Target, plastocyanin from Dryopteris crassirhizoma: AKVEVGDEVGNFKFYPDSITVSAGEAVEFTLVGETGHNIVFDIPAGAPGTVASELKAASMDENDLLSEDEPSFKAKVSTPGTYTFYCTPHKSANMKGTLTVK

Starting binder, a nanobody (VHH): EVQLVESGGGLVQPGGSLRLSCTASGMDLTLHFTGWYRQAPGNQRELAATIDPEGTTFYADSVKGRFTISRDKNTVYLQMNSLKPEDTAVYYCHLAVAIGEGKYVQYWGQGTQVTVSS

Here is the predicted structure of the unmutated complex.
Amino acid sequence: AKVEVGDEVGNFKFYPDSITVSAGEAVEFTLVGETGHNIVFDIPAGAPGTVASELKAASMDENDLLSEDEPSFKAKVSTPGTYTFYCTPHKSANMKGTLTVK
Amino acid sequence: EVQLVESGGGLVQPGGSLRLSCTASGMDLTLHFTGWYRQAPGNQRELAATIDPEGTTFYADSVKGRFTISRDKNTVYLQMNSLKPEDTAVYYCHLAVAIGEGKYVQYWGQGTQVTVSS
């Protein structure tokens, strides 16, 4: 699956912002435009440690950003469920999405 | 029309400090996303720091702990401490104004040169 992160005009959005994949299927996030963005998964309250670790591994560091030199980031989540992700600098602008793993 | 004017750049020795300012006409900066980007020779423009309408700050790894973004109604600042030669770049003030449904209009300053060299 592929997701564009931002756009050429500078909107704070993921395209698409809702993705459904099979367990372990990669989601490739690719930066568009010059506005800095990242991808970080929310860890649900009460999530098992294995799921929390999986979501953390599927996330960029909170202070890391996609760049022209590294414009893409691949995430994989194997545990079925519905998970949310966001862009750290633009979280208050509601720059978020949903990953459903079947 | 919104105009962004940067100032405060210059030449400084490694380990030194500079404070950048960016003034905006006709705009309350506390209501919008404001930030600083930088572009070193031969590189792409990259985000260094932002502050959102709630006052929450973000710093890229390369500057975290050394740079501090702040603002008031008409000015956004970047305090740069412990400067390194790799911080040499043109620094651009950035403003993103919400127009609804996650869409933003972007404004950029003309840039101010920061040179860190002995």

Residues were numbered sequentially along each chain, not by an antibody scheme. All structures and effects on binding were computational predictions, not measurements.

The site lay in the target's loops. The binder's CDR3 ran along target Gly10, Asn11 and Phe12, while Phe33 of CDR1 rested on target Phe12, His90 and Ala93. In CDR2, Asp52 hydrogen-bonded to target Ser92, and Phe58 lay against target Asn63, Leu65, Thr88 and Pro89. The framework contributed too: Arg45 formed a salt bridge with target Glu34, and Asp61 and Lys64 hydrogen-bonded to target Asn63.

Each step mutated the running best, initially the starting binder. Mutations were carried forward only where stated.

## Step 1

The Asp52Asn + Tyr104Arg variant looked, in prediction, like a far worse binder than the running best. Asp52 had hydrogen-bonded to target Ser92, and Tyr104 had covered target Phe12 and Ala93. No reliable complex emerged, and either removing the first position's charge or placing one against that nonpolar patch could have been responsible.

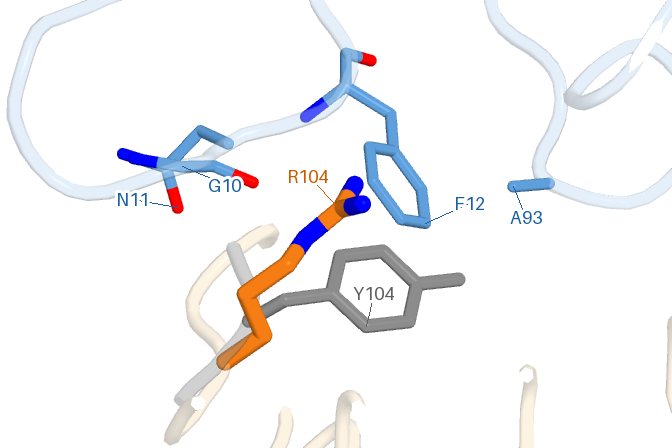
Tyr104Arg overlaid on the earlier pose near target Gly10, Asn11, Phe12 and Ala93, with the old side chain gray, the new orange and target residues blue. Throughout, dashed lines are the polar contacts of just the one model drawn; the text counts only contacts that most of the models share.

## Step 2

For Pro53Gly + Tyr59Glu + Ala96Leu + Tyr104Phe, predicted affinity was much lower. Pro53 and Tyr59 had only grazed target Ser92 and Asn63, respectively, whereas Ala96 and Tyr104 both met target Phe12. The variant could not be placed with confidence. Since phenylalanine preserved the ring at 104, crowding by Leu96 was a plausible but unisolated cause.

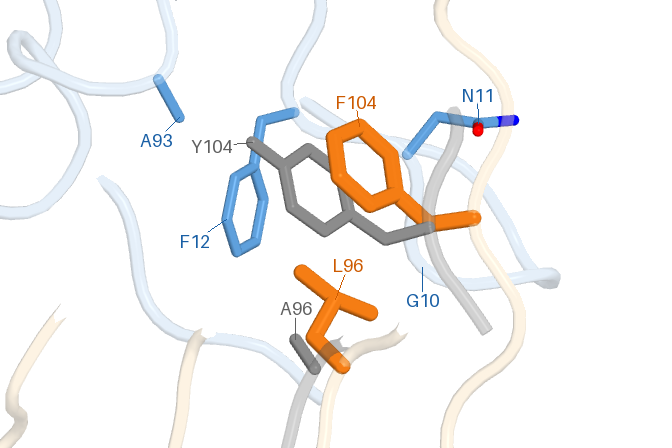
Tyr104Phe and Ala96Leu beside target Gly10, Asn11, Phe12 and Ala93.

## Step 3

On this prediction, Asp52Asn + Gln106Arg would make binding much weaker. Gln106 had hydrogen-bonded to the backbone of target Gly10, a fit the longer arginine might not reproduce. The binding mode became uncertain, as in step 1, casting suspicion on the shared Asp52Asn.

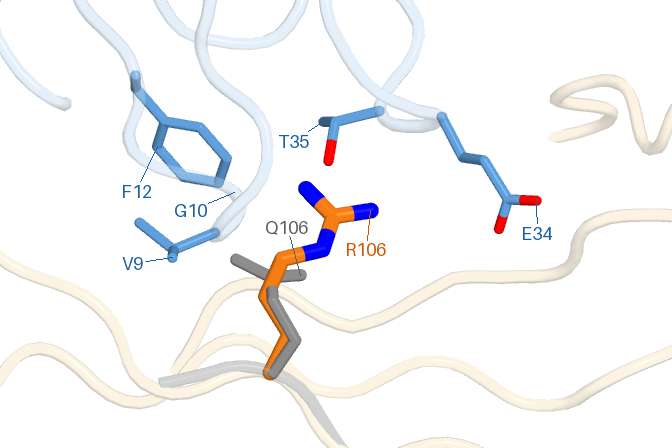
Gln106Arg overlaid on the earlier pose near target Val9, Gly10, Phe12, Glu34 and Thr35.

## Step 4

The binder bearing Glu54Trp was predicted to engage the target less tightly than the running best. Glu54, in CDR2, had just brushed target Ser92, and tryptophan lay more fully against it. The added contact brought no benefit, perhaps because a small polar serine offered little to a large aromatic ring.

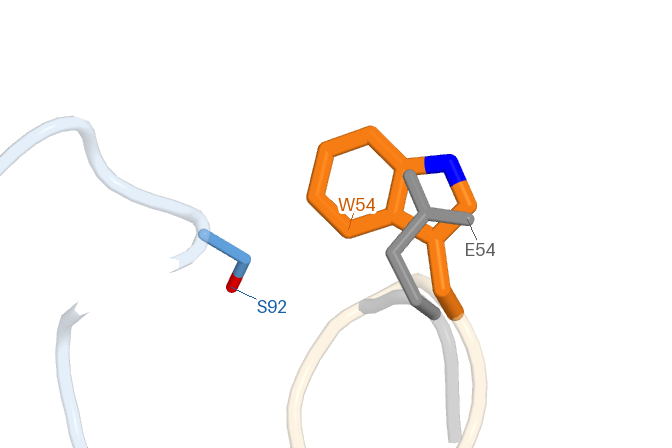
Glu54Trp beside target Ser92.

## Step 5

In the Ile99Leu + Lys103Asn variant, modelled recognition of the target was essentially unchanged. Neither residue at 99 made lasting contact. Asn103 stayed against target Asn11 and added a hydrogen bond to target Lys13. Elsewhere, binder Tyr37 bonded to the backbone of target Thr35 and the backbone of binder Glu101 to target Lys13, while binder Leu47 left target Gly36. These exchanges yielded no net advantage.

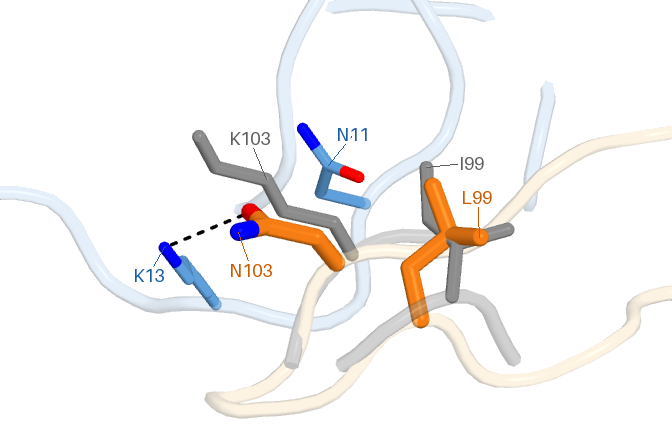
Lys103Asn and Ile99Leu with target Asn11 and Lys13.

## Step 6

In silico, the affinity of Phe33Trp + Phe58His + Tyr59Gln + Glu101Gln declined steeply. Tyr59 and Glu101 had been peripheral, but both phenylalanines had made broad contacts, and no dependable pose remained. Tryptophan may have been too large against target Phe12 and His90, or histidine too polar for target Leu65 and Pro89.

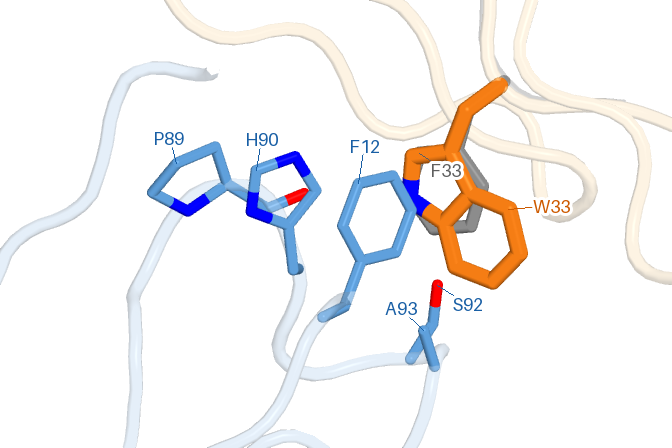
Phe33Trp overlaid on the earlier pose near target Phe12, Pro89, His90, Ser92 and Ala93.

## Step 7

The Thr57Pro + Tyr104Asn variant looked like a better binder in the model and became the running best. Asn104 gave up target Ala93 but retained contact with target Phe12 and the main-chain hydrogen bond to target Asn11, adding a bond to the backbone of target Gly10. Binder Arg45 also settled against target Glu34. Position 57 had no persistent contact before or after, although proline might have stiffened CDR2. Neither mutation could be credited alone.

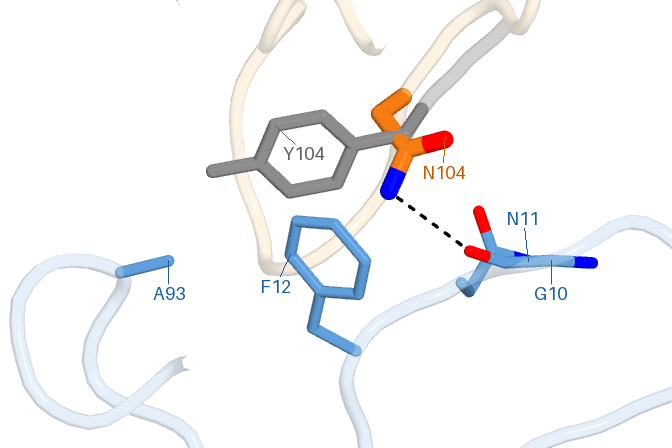
Tyr104Asn beside target Gly10, Asn11, Phe12 and Ala93.

## Step 8

For Phe33Ile + Thr50Val + Pro53Asp + Lys103Val, computed affinity was far lower. Ile33 kept target Phe12 and His90 but no longer reached Ala93. Asp53 hydrogen-bonded to target Ser92 while binder Asp52 lost that bond. Val103 only skimmed target Asn11 and Lys13, and position 50 stayed marginal to target Pro89. A new bond from binder Gln106 to the backbone of target Val9 apparently could not offset the thinner packing.

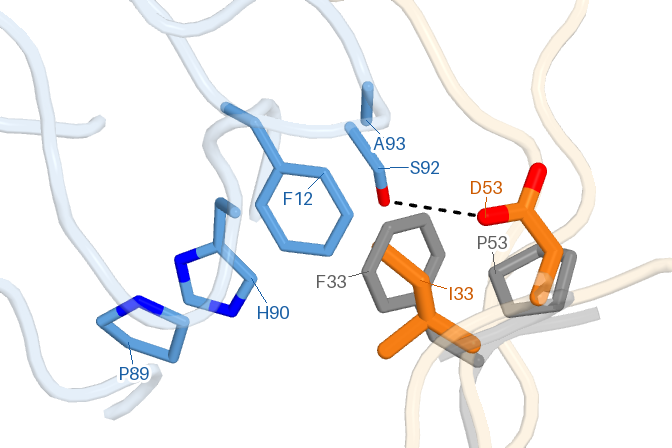
Phe33Ile and Pro53Asp with target Phe12, Pro89, His90, Ser92 and Ala93.

## Step 9

Tyr59Thr + Asn104Asp was predicted to make binding much weaker. No convincing complex formed. Unlike asparagine, charged aspartate could not donate a side-chain hydrogen bond to the backbone of target Gly10, and it may have been costly to bury beside target Phe12. An effect of shortening Tyr59, near target Asn63, could not be excluded.

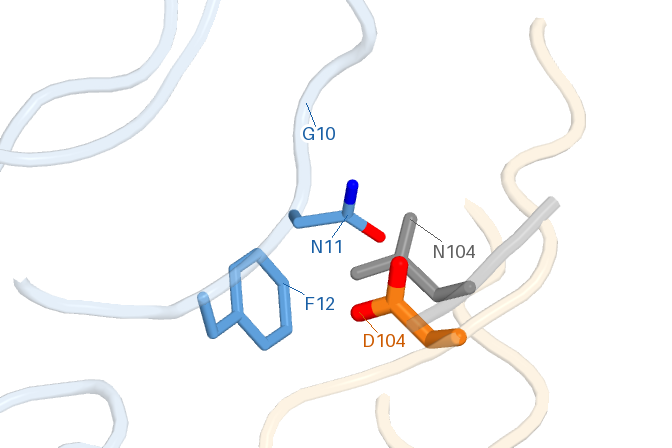
Asn104Asp beside target Gly10, Asn11 and Phe12.

## Step 10

The binder bearing Thr50Lys + Asn104Leu was expected to engage the target far less tightly. Its position on the target was unresolved. Lysine put a long, charged chain where threonine had sat at the edge of target Pro89, while leucine removed the amide that had bonded to target Gly10. Either could have mattered.

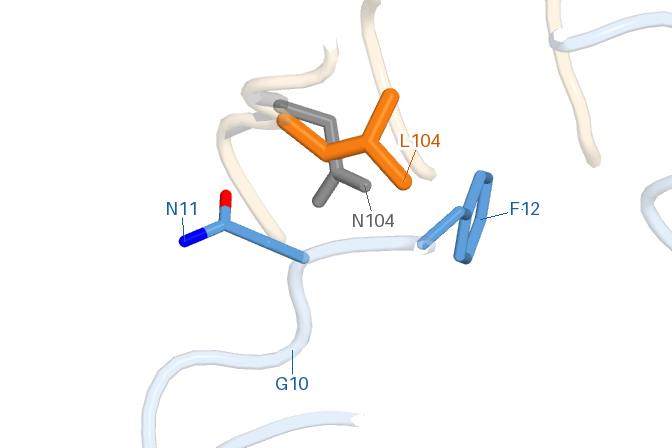
Asn104Leu overlaid on the earlier pose near target Gly10, Asn11 and Phe12.

## Step 11

In the Glu54Val + Lys103Leu variant, predicted recognition was much poorer. Val54 lost the faint contact with target Ser92, and Leu103 lay on target Asn11 as lysine had. These small differences did not explain the large decline, although both mutations put hydrophobic groups in polar surroundings.

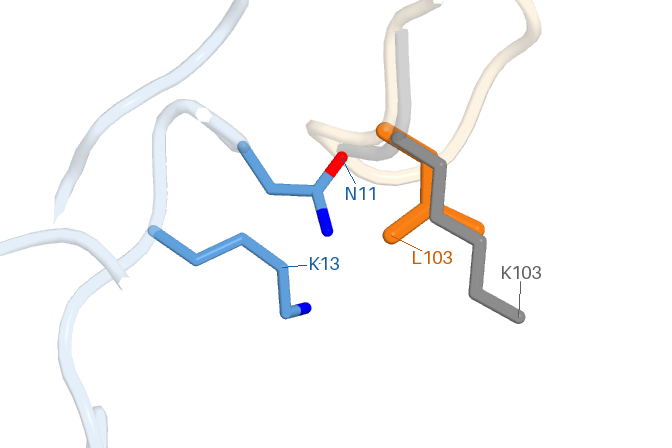
Lys103Leu beside target Asn11 and Lys13.

## Step 12

In silico, the affinity of Thr50Arg + Asp52Asn fell sharply, and no credible pose was obtained. Arginine may have been too bulky beside target Pro89, and asparagine may have weakened the hydrogen bond to target Ser92. Each mutation echoed an earlier decline, but neither was tested alone.

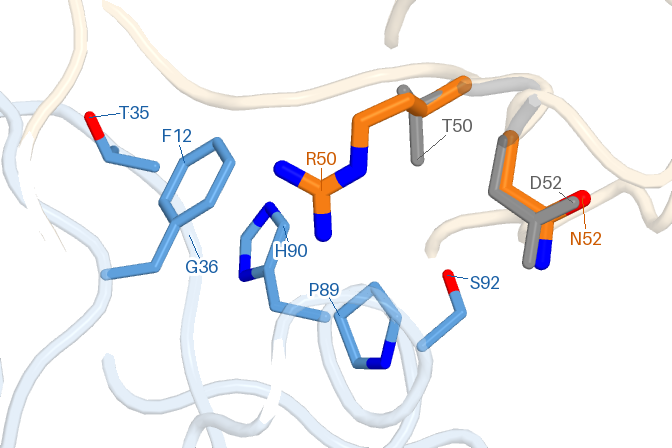
Thr50Arg and Asp52Asn overlaid on the earlier pose near target Phe12, Thr35, Gly36, Pro89, His90 and Ser92.

## Step 13

The Ala96Leu variant looked like a far worse binder in the prediction. Alanine's methyl group had rested on target Phe12, and with leucine the complex was no longer well defined. This single mutation suggested that there was little spare room beside the ring, and it could have accounted for step 2.

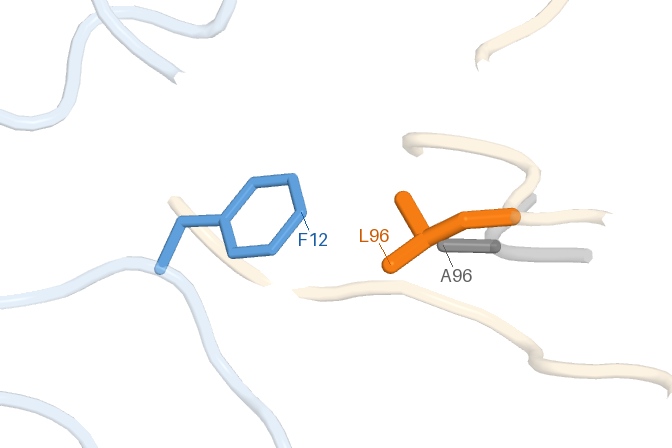
Ala96Leu beside target Phe12.

## Step 14

For Lys103Glu, predicted affinity was higher, and the variant became the running best. Glutamate kept the contact with target Asn11 and formed a salt bridge with target Lys13. Replacing a like charge with an opposite one probably explained the gain, which the neutral asparagine of step 5 had not delivered.

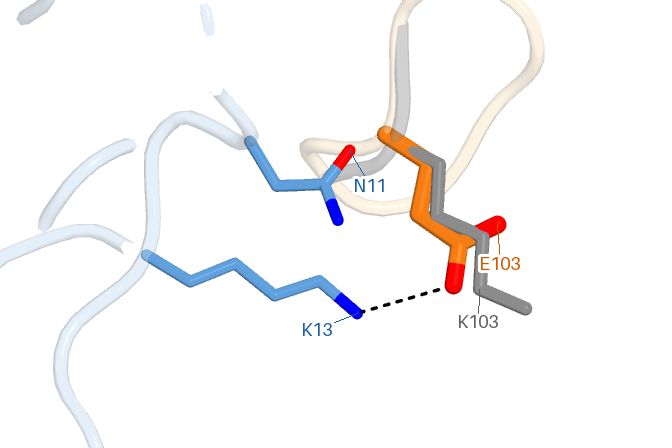
Lys103Glu beside target Asn11 and Lys13.

## Step 15

On this prediction, Tyr59Leu + Ile99Val + Asn104Met + Gln106Ser would make binding stronger, and all were carried forward. Met104 lost the hydrogen bond to target Gly10 but kept its main-chain bond to target Asn11 and lay across both Asn11 and Phe12. Ser106 gave up glutamine's bonds to target Gly10 and Thr35, merely grazing target Val9. Position 59 stayed peripheral and 99 out of contact.

Binder Tyr37 gained a bond to the backbone of target Thr35, while binder Leu47 and Glu103 lost their packing against target Gly36 and Asn11, respectively. Methionine's flexible chain may have suited this surface, but its contribution was not isolated.

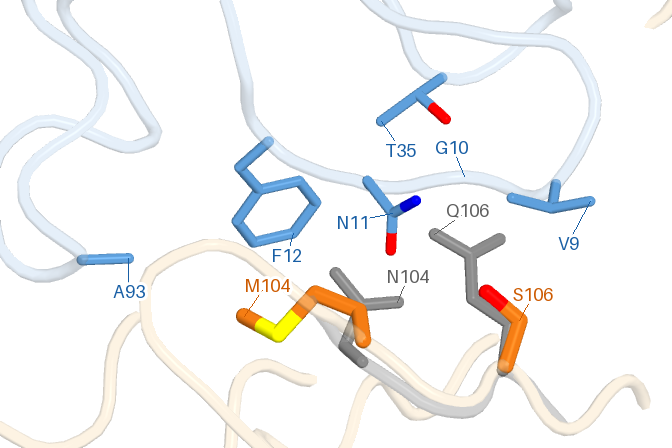
Asn104Met and Gln106Ser with target Val9, Gly10, Asn11, Phe12, Thr35 and Ala93.

## Step 16

The binder bearing Gly102Leu was predicted to engage the target much less tightly. Glycine had formed a hydrogen bond with target Phe12, main chain to main chain. Leucine instead leaned on target Lys13, and both that bond and the salt bridge from binder Glu103 disappeared. This stretch of CDR3 probably relied on glycine's small size or flexibility.

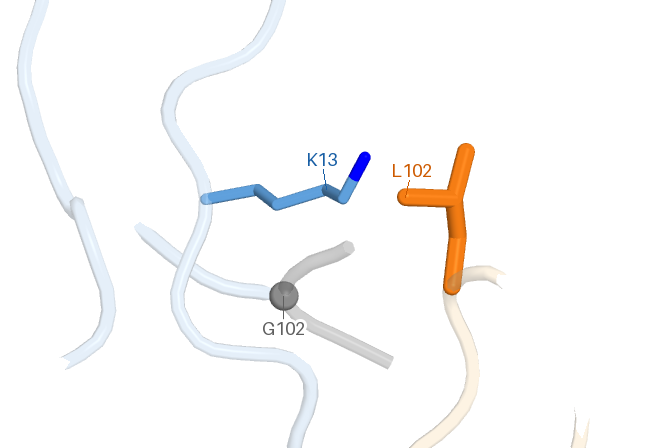
Gly102Leu beside target Lys13, with the old binder overlaid on the new pose.

## Step 17

In the Pro53Arg variant, computed recognition was far poorer, with no trustworthy pose. Proline's slight contact with target Ser92 could hardly explain this. Since glycine and aspartate here had also accompanied large declines, proline may have shaped CDR2 and positioned the neighbouring Asp52.

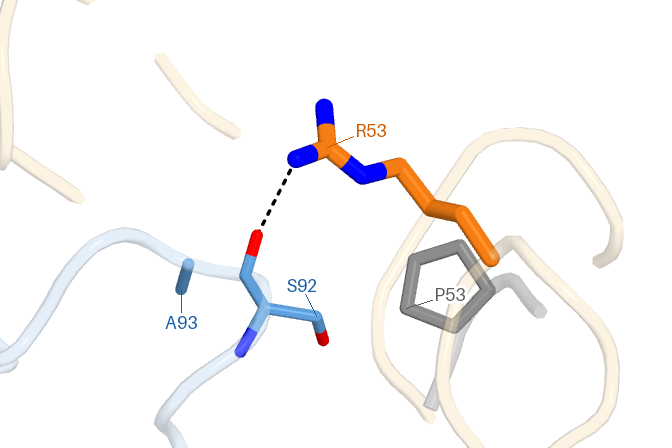
Pro53Arg beside target Ser92 and Ala93.

## Step 18

In silico, the affinity of Phe58Met + Gly102Glu dropped steeply, and the binder found no consistent placement. Methionine removed the flat ring spanning target Asn63, Leu65, Thr88 and Pro89, while glutamate replaced the glycine bonded to target Phe12. Given step 16, losing that glycine might have sufficed.

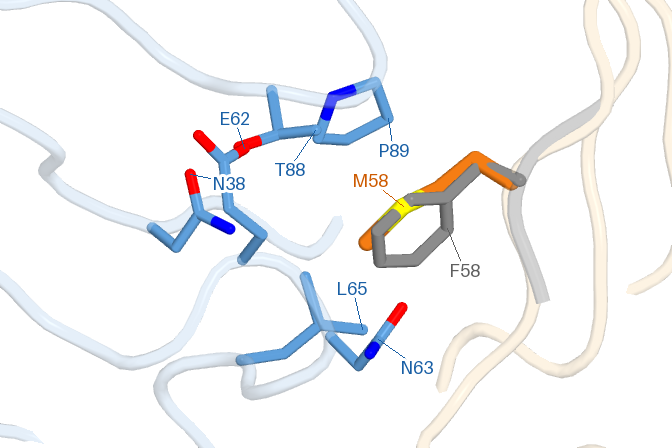
Phe58Met overlaid on the earlier pose near target Asn38, Glu62, Asn63, Leu65, Thr88 and Pro89.

## Step 19

The Glu54Lys variant looked like neither a better nor a worse binder in the model. Lysine lost the slight contact with target Ser92. Tolerance of this charge reversal suggested an exposed position that accepted polar residues of either sign more readily than tryptophan.

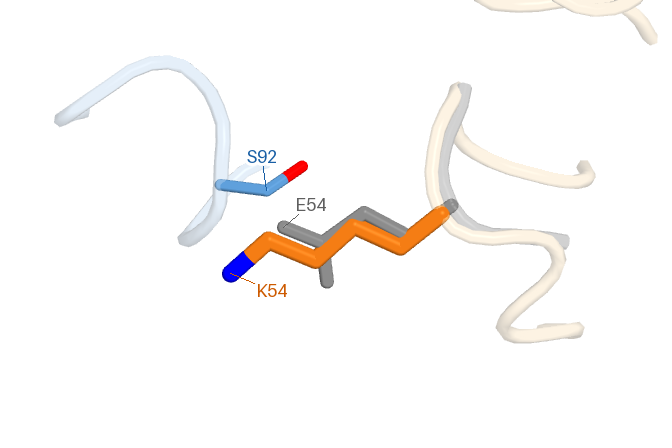
Glu54Lys beside target Ser92.

## The final design and its target

The overall best came from step 15 and carried Thr57Pro + Tyr59Leu + Ile99Val + Lys103Glu + Tyr104Met + Gln106Ser. It was predicted to bind far better than the starting design, with a confidently modelled interface.

Final sequence: EVQLVESGGGLVQPGGSLRLSCTASGMDLTLHFTGWYRQAPGNQRELAATIDPEGTPFLADSVKGRFTISRDKNTVYLQMNSLKPEDTAVYYCHLAVAVGEGEMVSYWGQGTQVTVSS

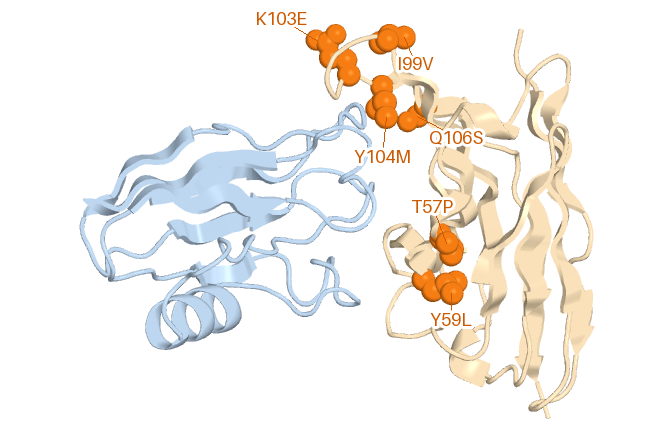
The final complex, with the target pale blue, the binder pale orange and side chains differing from the start as orange spheres.

The predictions favored a binder fitted closely around target Asn11, Phe12 and Lys13: a small alanine at 96, glycine at 102 for backbone pairing, and glutamate at 103 for the salt bridge. Position 104 needed no aromatic ring, since asparagine and methionine each appeared in improved variants that preserved its main-chain bond to target Asn11 and its contact with target Phe12.

Elsewhere, the favored designs retained binder Phe33 and Phe58 on largely nonpolar patches, Asp52 against target Ser92, and Pro53 beside it, although only Pro53 was mutated alone. They also kept untested framework contacts, from binder Tyr37, Gln44, Arg45 and Leu47 to target Thr35, Glu68, Glu34 and Leu65, respectively, and from binder Asp61 and Lys64 to target Asn63.

Single mutations argued against leucine at 96 or 102, arginine at 53 and tryptophan at 54. Combined mutations argued more tentatively against asparagine at 52, long basic residues at 50, hydrophobic residues at 103, and charged residues or leucine at 104.